# A minibinder against a bacterial heme NO-binding domain

Target, a bacterial heme NO-binding domain-containing protein: MKGVIFNLLEEVVVDSYGDQTWDDLLDAAHSDGVYTSLGSYDDRDMTRLVSAAGAALELPDDEVLRWFGRHAIPHMVKRWPDYFTAHEHTIPFLRSLNDVIHPEVRKLYTGAYCPHFEFTSPADGSLLIGYRSPRRLCGLAHGFILGSGDHYGEALTVEHVECMHHGSSRCLVAVAAA

Starting binder, 76 residues: ADRFDFRRFFRRFHRLFRSFRRHPRRGTGRDRRGRKRDFRRWFRERVDRFLAAYFGGVDLEPLLFAYVFSFFFFEA

Predicted complex (target, then binder):
Amino acid sequence: MKGVIFNLLEEVVVDSYGDQTWDDLLDAAHSDGVYTSLGSYDDRDMTRLVSAAGAALELPDDEVLRWFGRHAIPHMVKRWPDYFTAHEHTIPFLRSLNDVIHPEVRKLYTGAYCPHFEFTSPADGSLLIGYRSPRRLCGLAHGFILGSGDHYGEALTVEHVECMHHGSSRCLVAVAAA
Amino acid sequence: ADRFDFRRFFRRFHRLFRSFRRHPRRGTGRDRRGRKRDFRRWFRERVDRFLAAYFGGVDLEPLLFAYVFSFFFFEA
């Protein structure tokens, strides 16, 4: 897992609960907290930090991940504003993300493996998002969608139609304006 | 121009980081945690800036956005 994810988690925790809380989570996770953006770190560091945050917030790990994904959006907007200001609404933003990812991922990967969404646009204006979640951290995607809605001032409903935790070959999420 | 010596750079920073951990400052535990936090953030910034310069011609910000986004959905 790249260190930029841990640094984003630090920003979310510090913004919501302060520096002392982040230091306490690092101690509980047995982490020195040294995460460089492009550095690779053991996924178990994230598992321990999420579990420690879950204990502090009295939330299951999946709900901590959803909380993290949701509250990460303001920090992403601050760091990378142009990707968000290119759109006025959440669903057009989400729909555009395949085109954003593809050029940049090719610069890092020397292969044909690019992350890709399967988008379906029903006539009612909703969005169906098909994707694979190899680490089964589906709360992150759910949180990201809700946080994107918060950014654009739009209440969204998010329904997990198919879930890899339940033996499906993919995740399928339905997103609609509330 | 000569490329920056990557091994010397990381050896320098590694020694500074280890020295900080082996020679704790006098003061309260809050002061020590605060200094450790400041050093941790400073070290991250220095390494990230070095790698951006070392890989020249690669804008890291679009790359980091694509990675973070991909992580939230694909955990790549």

The site has two parts. Arginines on binder helix 2 face an acidic patch formed by target Glu10, Asp19, Asp23, Asp24 and Asp27, beside the loop from Asp32 to Leu38. Binder helix 3 occupies a largely hydrophobic pocket lined by target Ile5, Met76, Trp80, Leu97 and Phe144, and its tail reaches target Arg135. All structures and effects here come from comparing computer predictions, not from measurement.

Each mutant is built on and compared with the baseline, the best design so far.

## The pocket rim and acidic patch

F17K+E61Y leaves predicted binding about the same and is not kept. Binder position 17, on helix 1, has little contact to lose. Tyr61 gives up the glutamate's salt bridge to target Arg79 but lies against Trp80 and Tyr83, possibly an even trade.

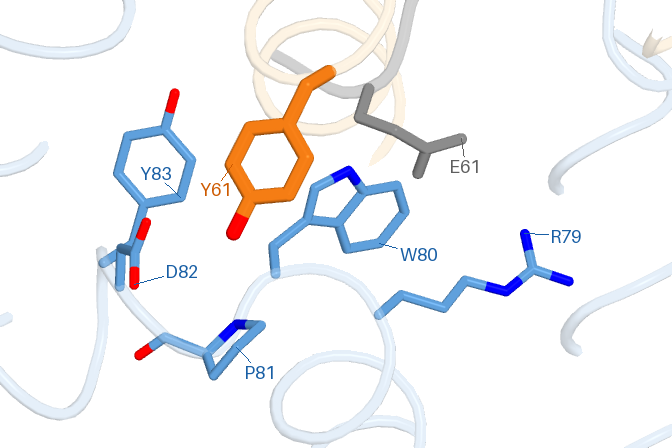
E61Y beside target Arg79, Trp80 and Tyr83, with the old side chain gray, the new one orange and target residues blue. In every panel, a dashed line is a polar contact in that particular model; the discussion ignores those that don't recur across predictions.

R40K+V47L is predicted to bind more weakly. Binder Arg40 bridges target Glu10 and Asp23, whereas lysine loses both and hydrogen-bonds to the Asp32 backbone. Position 47 rests on target Thr36 either way, so the likelier cost is losing arginine's broad guanidinium group, which can span two carboxylates.

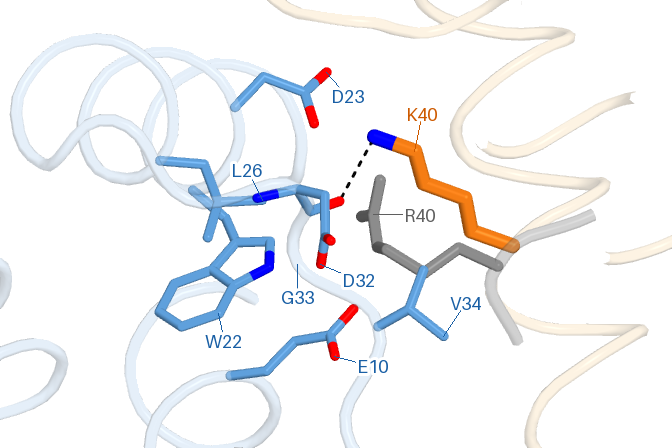
R40K with target Glu10, Asp23, Asp32 and Val34.

## The pocket lining

With F69I+F71P, the modelled interaction hardly changes, and the start remains the baseline. Binder Ile69 keeps target Leu97, Ile101 and Phe144, exchanging Phe117 for Met76. Pro71 leaves target Met1, Ile5 and Leu140 for Leu137. Proline usually strains a helix, and the contacts do not explain why it is tolerated here.

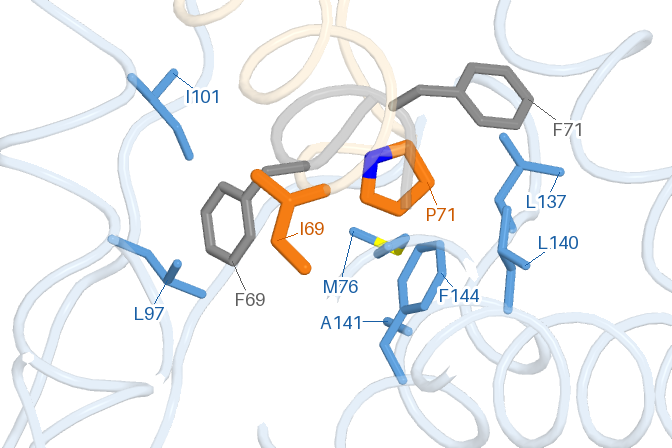
F69I+F71P among target Met76, Leu97, Ile101, Leu137 and Phe144.

L64K+V68K is predicted to destabilize the complex. Binder Leu64 and Val68 sit against a mostly nonpolar wall that includes target Val4, Ile5, Leu38 and Trp80. The mutant cannot be placed reliably, so its contacts are unknown, but burying two charges there would probably be costly.

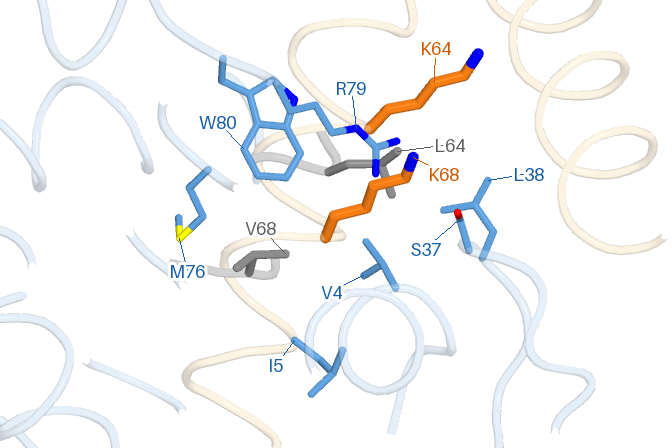
L64K+V68K overlaid on the baseline pose, near target Val4, Ile5, Leu38 and Trp80.

V68A+F73L+A76Q is predicted to bind more tightly and becomes the baseline. Binder Ala68 retains only target Trp80, while Leu73 keeps target Ile145 and shifts toward Phe119 and Ile129. Where alanine only grazed the surface, Gln76 hydrogen-bonds with target Arg135 and the Arg132 backbone. A better-anchored tail is plausible, though the three effects cannot be separated.

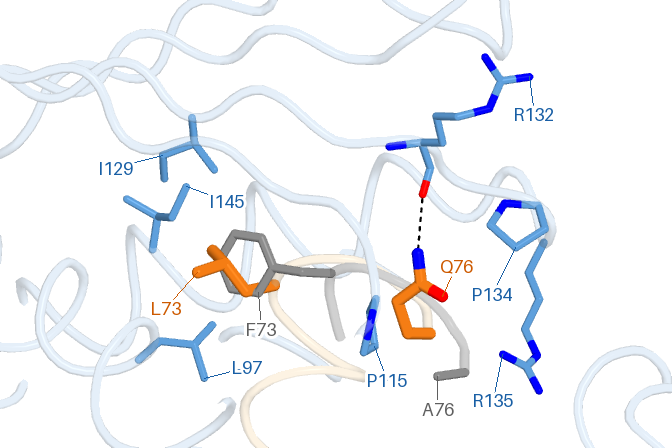
F73L and A76Q with target Ile129, Arg132, Arg135 and Ile145.

## The acidic patch and aromatic pocket walls

With R37N+F72S, the modelled interaction gets far weaker and the binder shifts. Asn37 loses the arginine's salt bridges to target Asp19 and Asp23. Binder Phe72 nestles among target Leu8, Phe68, Met76, Leu140 and Phe144, whereas serine makes only glancing contacts elsewhere. Both lost charge pairing and lost burial probably contribute.

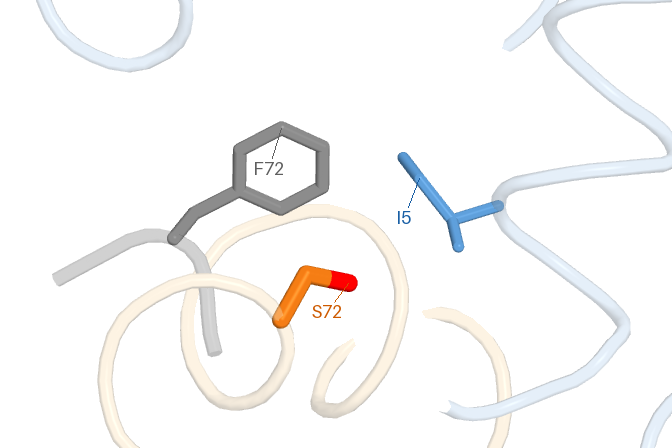
F72S near target Ile5, with the old binder overlaid on the new pose.

R33T+F65S+L73Q is predicted to bind much more weakly. Binder Thr33 lacks the salt bridges to target Asp24 and Asp27. Ser65 gains a hydrogen bond to target Tyr83 but loses Met76, Phe84 and Phe93, and Gln73 puts a polar amide against target Leu97. Any of these could account for the drop.

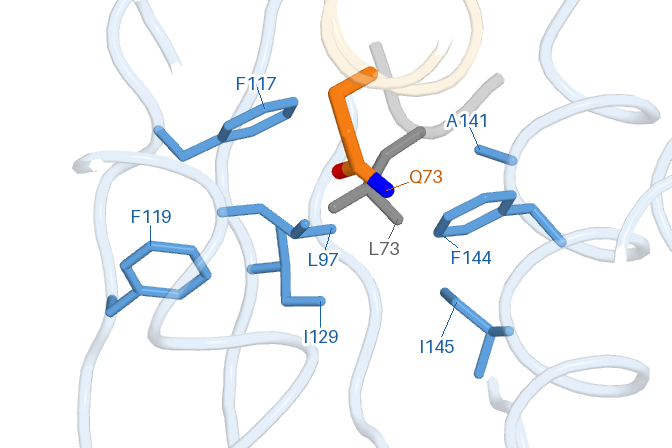
L73Q among target Leu97, Phe119, Ile129 and Ile145.

S70W+L73V weakens the modelled interaction. Binder Trp70 reaches target Asn98, Ile101 and Phe117, while Val73 leaves the leucine's partners for target Phe117 and Tyr131. Meanwhile, binder Tyr67 loses target Lys2, Val4 and Ile5, suggesting that new contacts on one face of the helix come at the expense of another.

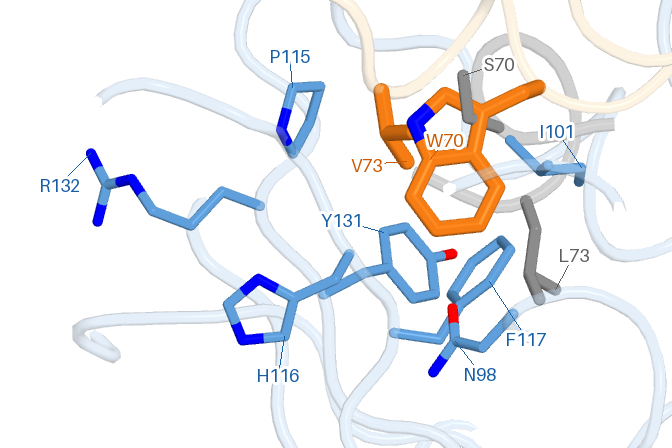
S70W+L73V near target Asn98, Ile101, Phe117 and Tyr131, with the old binder overlaid on the new pose.

D59Y+F69I is predicted to stabilize the complex, and both substitutions carry forward. Binder position 59 has no steady contact before or after. Ile69 keeps target Leu97 and Phe144, trading Phe93 and Leu94 for Met76 and Ile101. The branched side chain may fit better, but F69I gave no net gain alongside F71P, so the credit is uncertain.

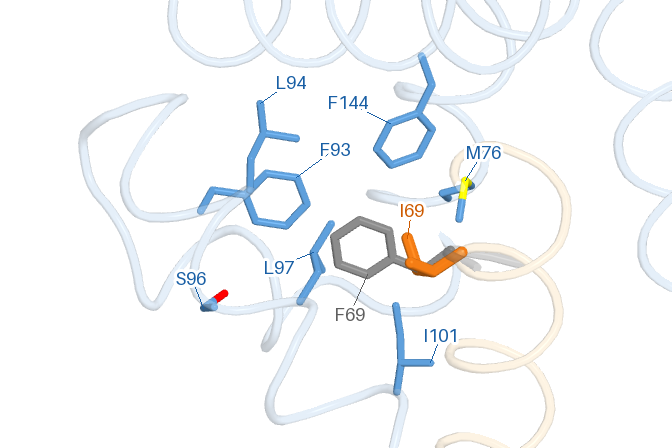
F69I among target Met76, Phe93, Leu97, Ile101 and Phe144.

For R37L+F74Y, predicted binding is far weaker. Binder Leu37 forfeits the salt bridges to target Asp19 and Asp23, and binder Arg33 also loses contacts with target Asp23 and Asp24. Tyr74 keeps target Phe117 and Tyr131 but leaves Ile101 and Phe119 for Pro115 and His116. Both mutants lacking Arg37 fare badly, which implicates its charge without isolating it.

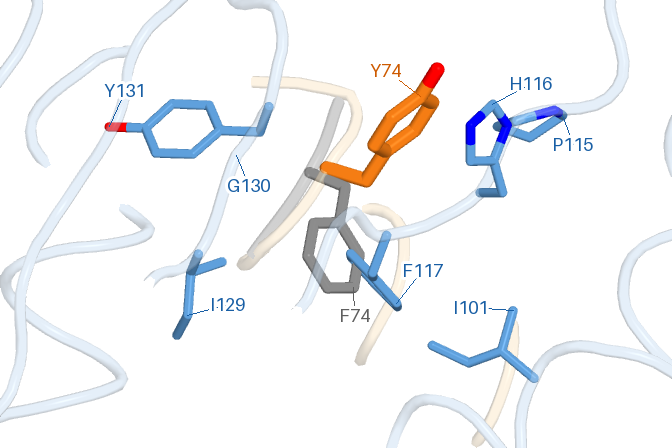
F74Y with target Ile101, Pro115, His116, Phe117 and Tyr131.

## The Leu38 and Arg135 loops of the target

With F55M+P62L, the modelled interaction gets stronger, giving a new baseline. Binder Met55 reaches target Leu38, where phenylalanine had no steady contact, and Leu62 settles against target Glu104, which proline only brushed. Methionine's flexibility and leucine's preference for helices may both help.

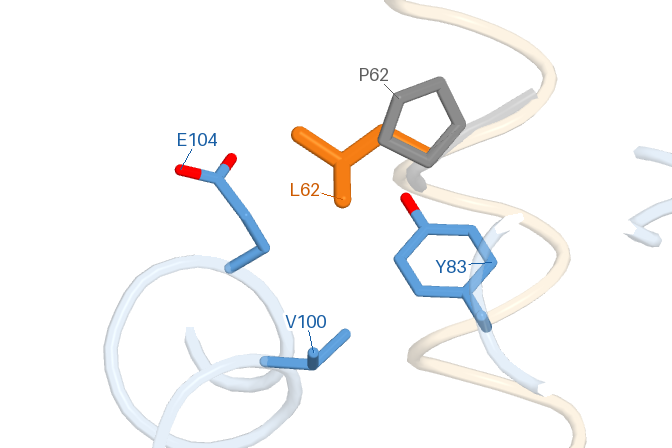
P62L beside target Tyr83, Val100 and Glu104.

L51H+F71P+E75H is predicted to destabilize the complex severely. Binder His51 meets target Leu38, but Pro71 loses target Met1 and Leu140, and His75 replaces the salt bridge to target Arg135 with a hydrogen bond. Since F71P was tolerated earlier, the cause may lie in the histidines, the combination or the changed background.

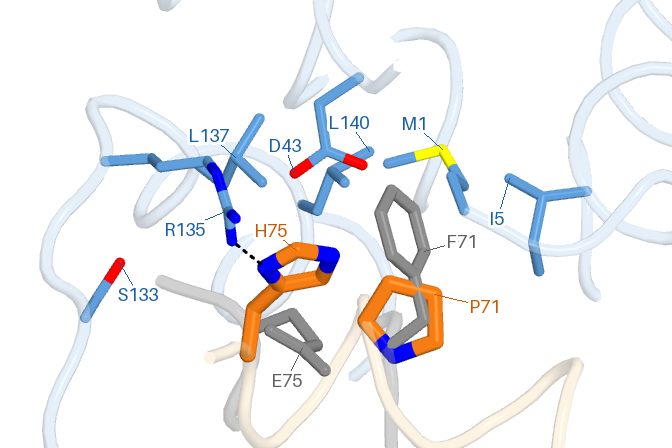
F71P and E75H with target Met1, Ile5, Arg135 and Leu140.

L51H+F72E is predicted to bind more weakly. Binder His51 again touches target Leu38. The pose shifts, and Glu72 sits with target Ser133 and Arg135 instead of in the phenylalanine's pocket. Its new salt bridge apparently does not repay the lost burial.

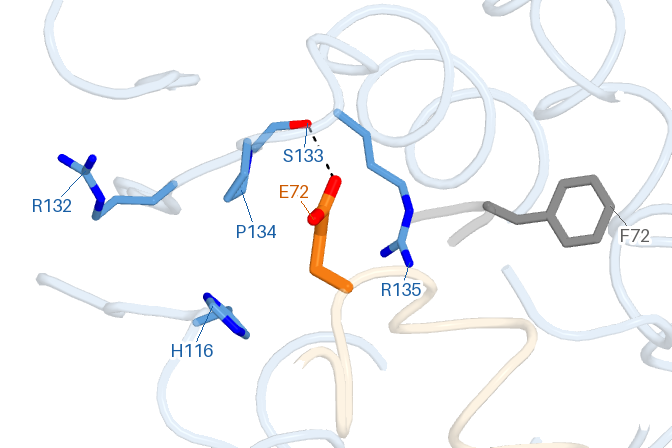
F72E near target Ser133 and Arg135, with the old binder overlaid on the new pose.

F9K+F72E also makes the modelled interaction weaker. The binder moves again, with Glu72 against target Met1, Lys2 and Ile5 and paired with Arg135. Binder position 9 has no steady contact in either form, which strengthens the case that losing Phe72 is responsible.

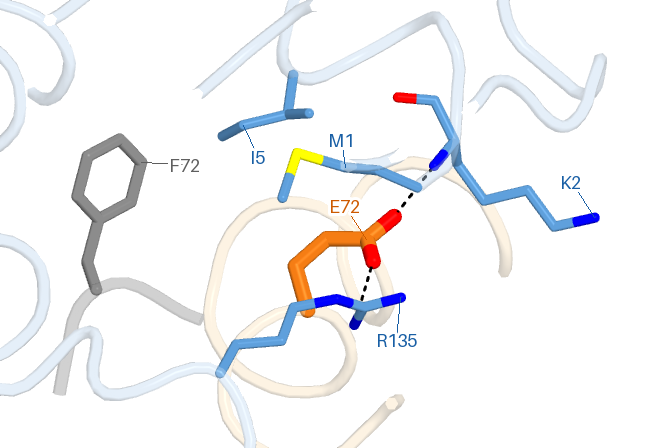
F72E near target Met1, Lys2, Ile5 and Arg135, with the old binder overlaid on the new pose.

R30H+E75Q has little effect on predicted binding and is not kept. Binder His30 only skims target Gln20. Gln75 loses the salt bridge to target Arg135 but hydrogen-bonds to Tyr131 and lies along Ser133, Leu137 and Leu140, so that charge pair seems replaceable.

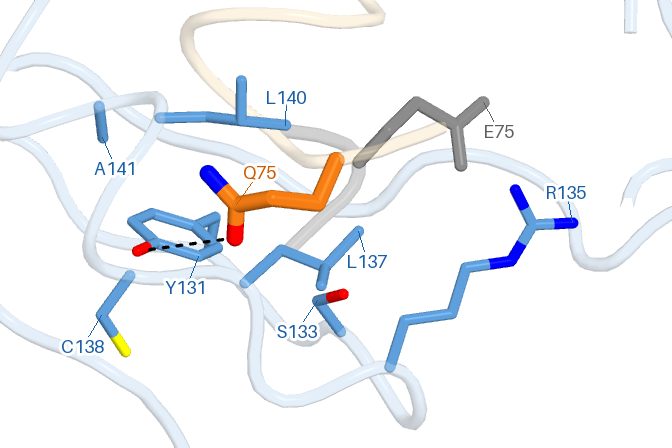
E75Q with target Tyr131, Ser133, Arg135 and Leu137.

## The whole interface

The best design carries F55M+D59Y+P62L+V68A+F69I+F73L+A76Q. It is predicted to bind far more tightly than the start, with a confidently modelled interface in which binder Tyr59 now hydrogen-bonds to target Glu104 and Lys107.

Final binder: ADRFDFRRFFRRFHRLFRSFRRHPRRGTGRDRRGRKRDFRRWFRERVDRFLAAYMGGVYLELLLFAYAISFFLFEQ

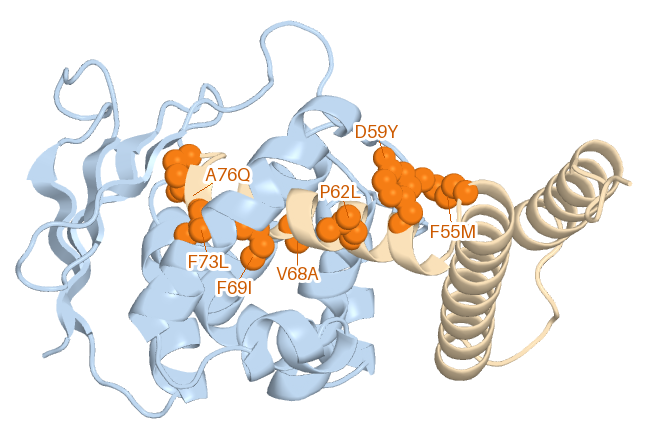
The final complex, with the target pale blue, the binder pale orange and substituted side chains as orange spheres.

The predictions favor a hydrophobic helix in the pocket. Binder Phe72 is the best-supported anchor, accompanied by aromatic rings at 65 and 74. Aliphatic side chains can serve at 69 and 73, and alanine suffices at 68. Around the edges, the favored combinations include Met55 against target Leu38, Leu62 against target Glu104, and Gln76 along the target's Arg135 loop.

At the acidic patch, they favor arginines at binder positions 33, 37 and 40, where even lysine at 40 appears a poor replacement. Binder Arg41 and Arg44 also form salt bridges but are untested.

Because every mutant combines substitutions, single-position lessons remain inferences. The predictions argue against removing those arginines, placing polar or charged side chains at binder positions 64, 65, 68, 72 or 73, and pairing a bulky residue at 70 with a smaller one at 73.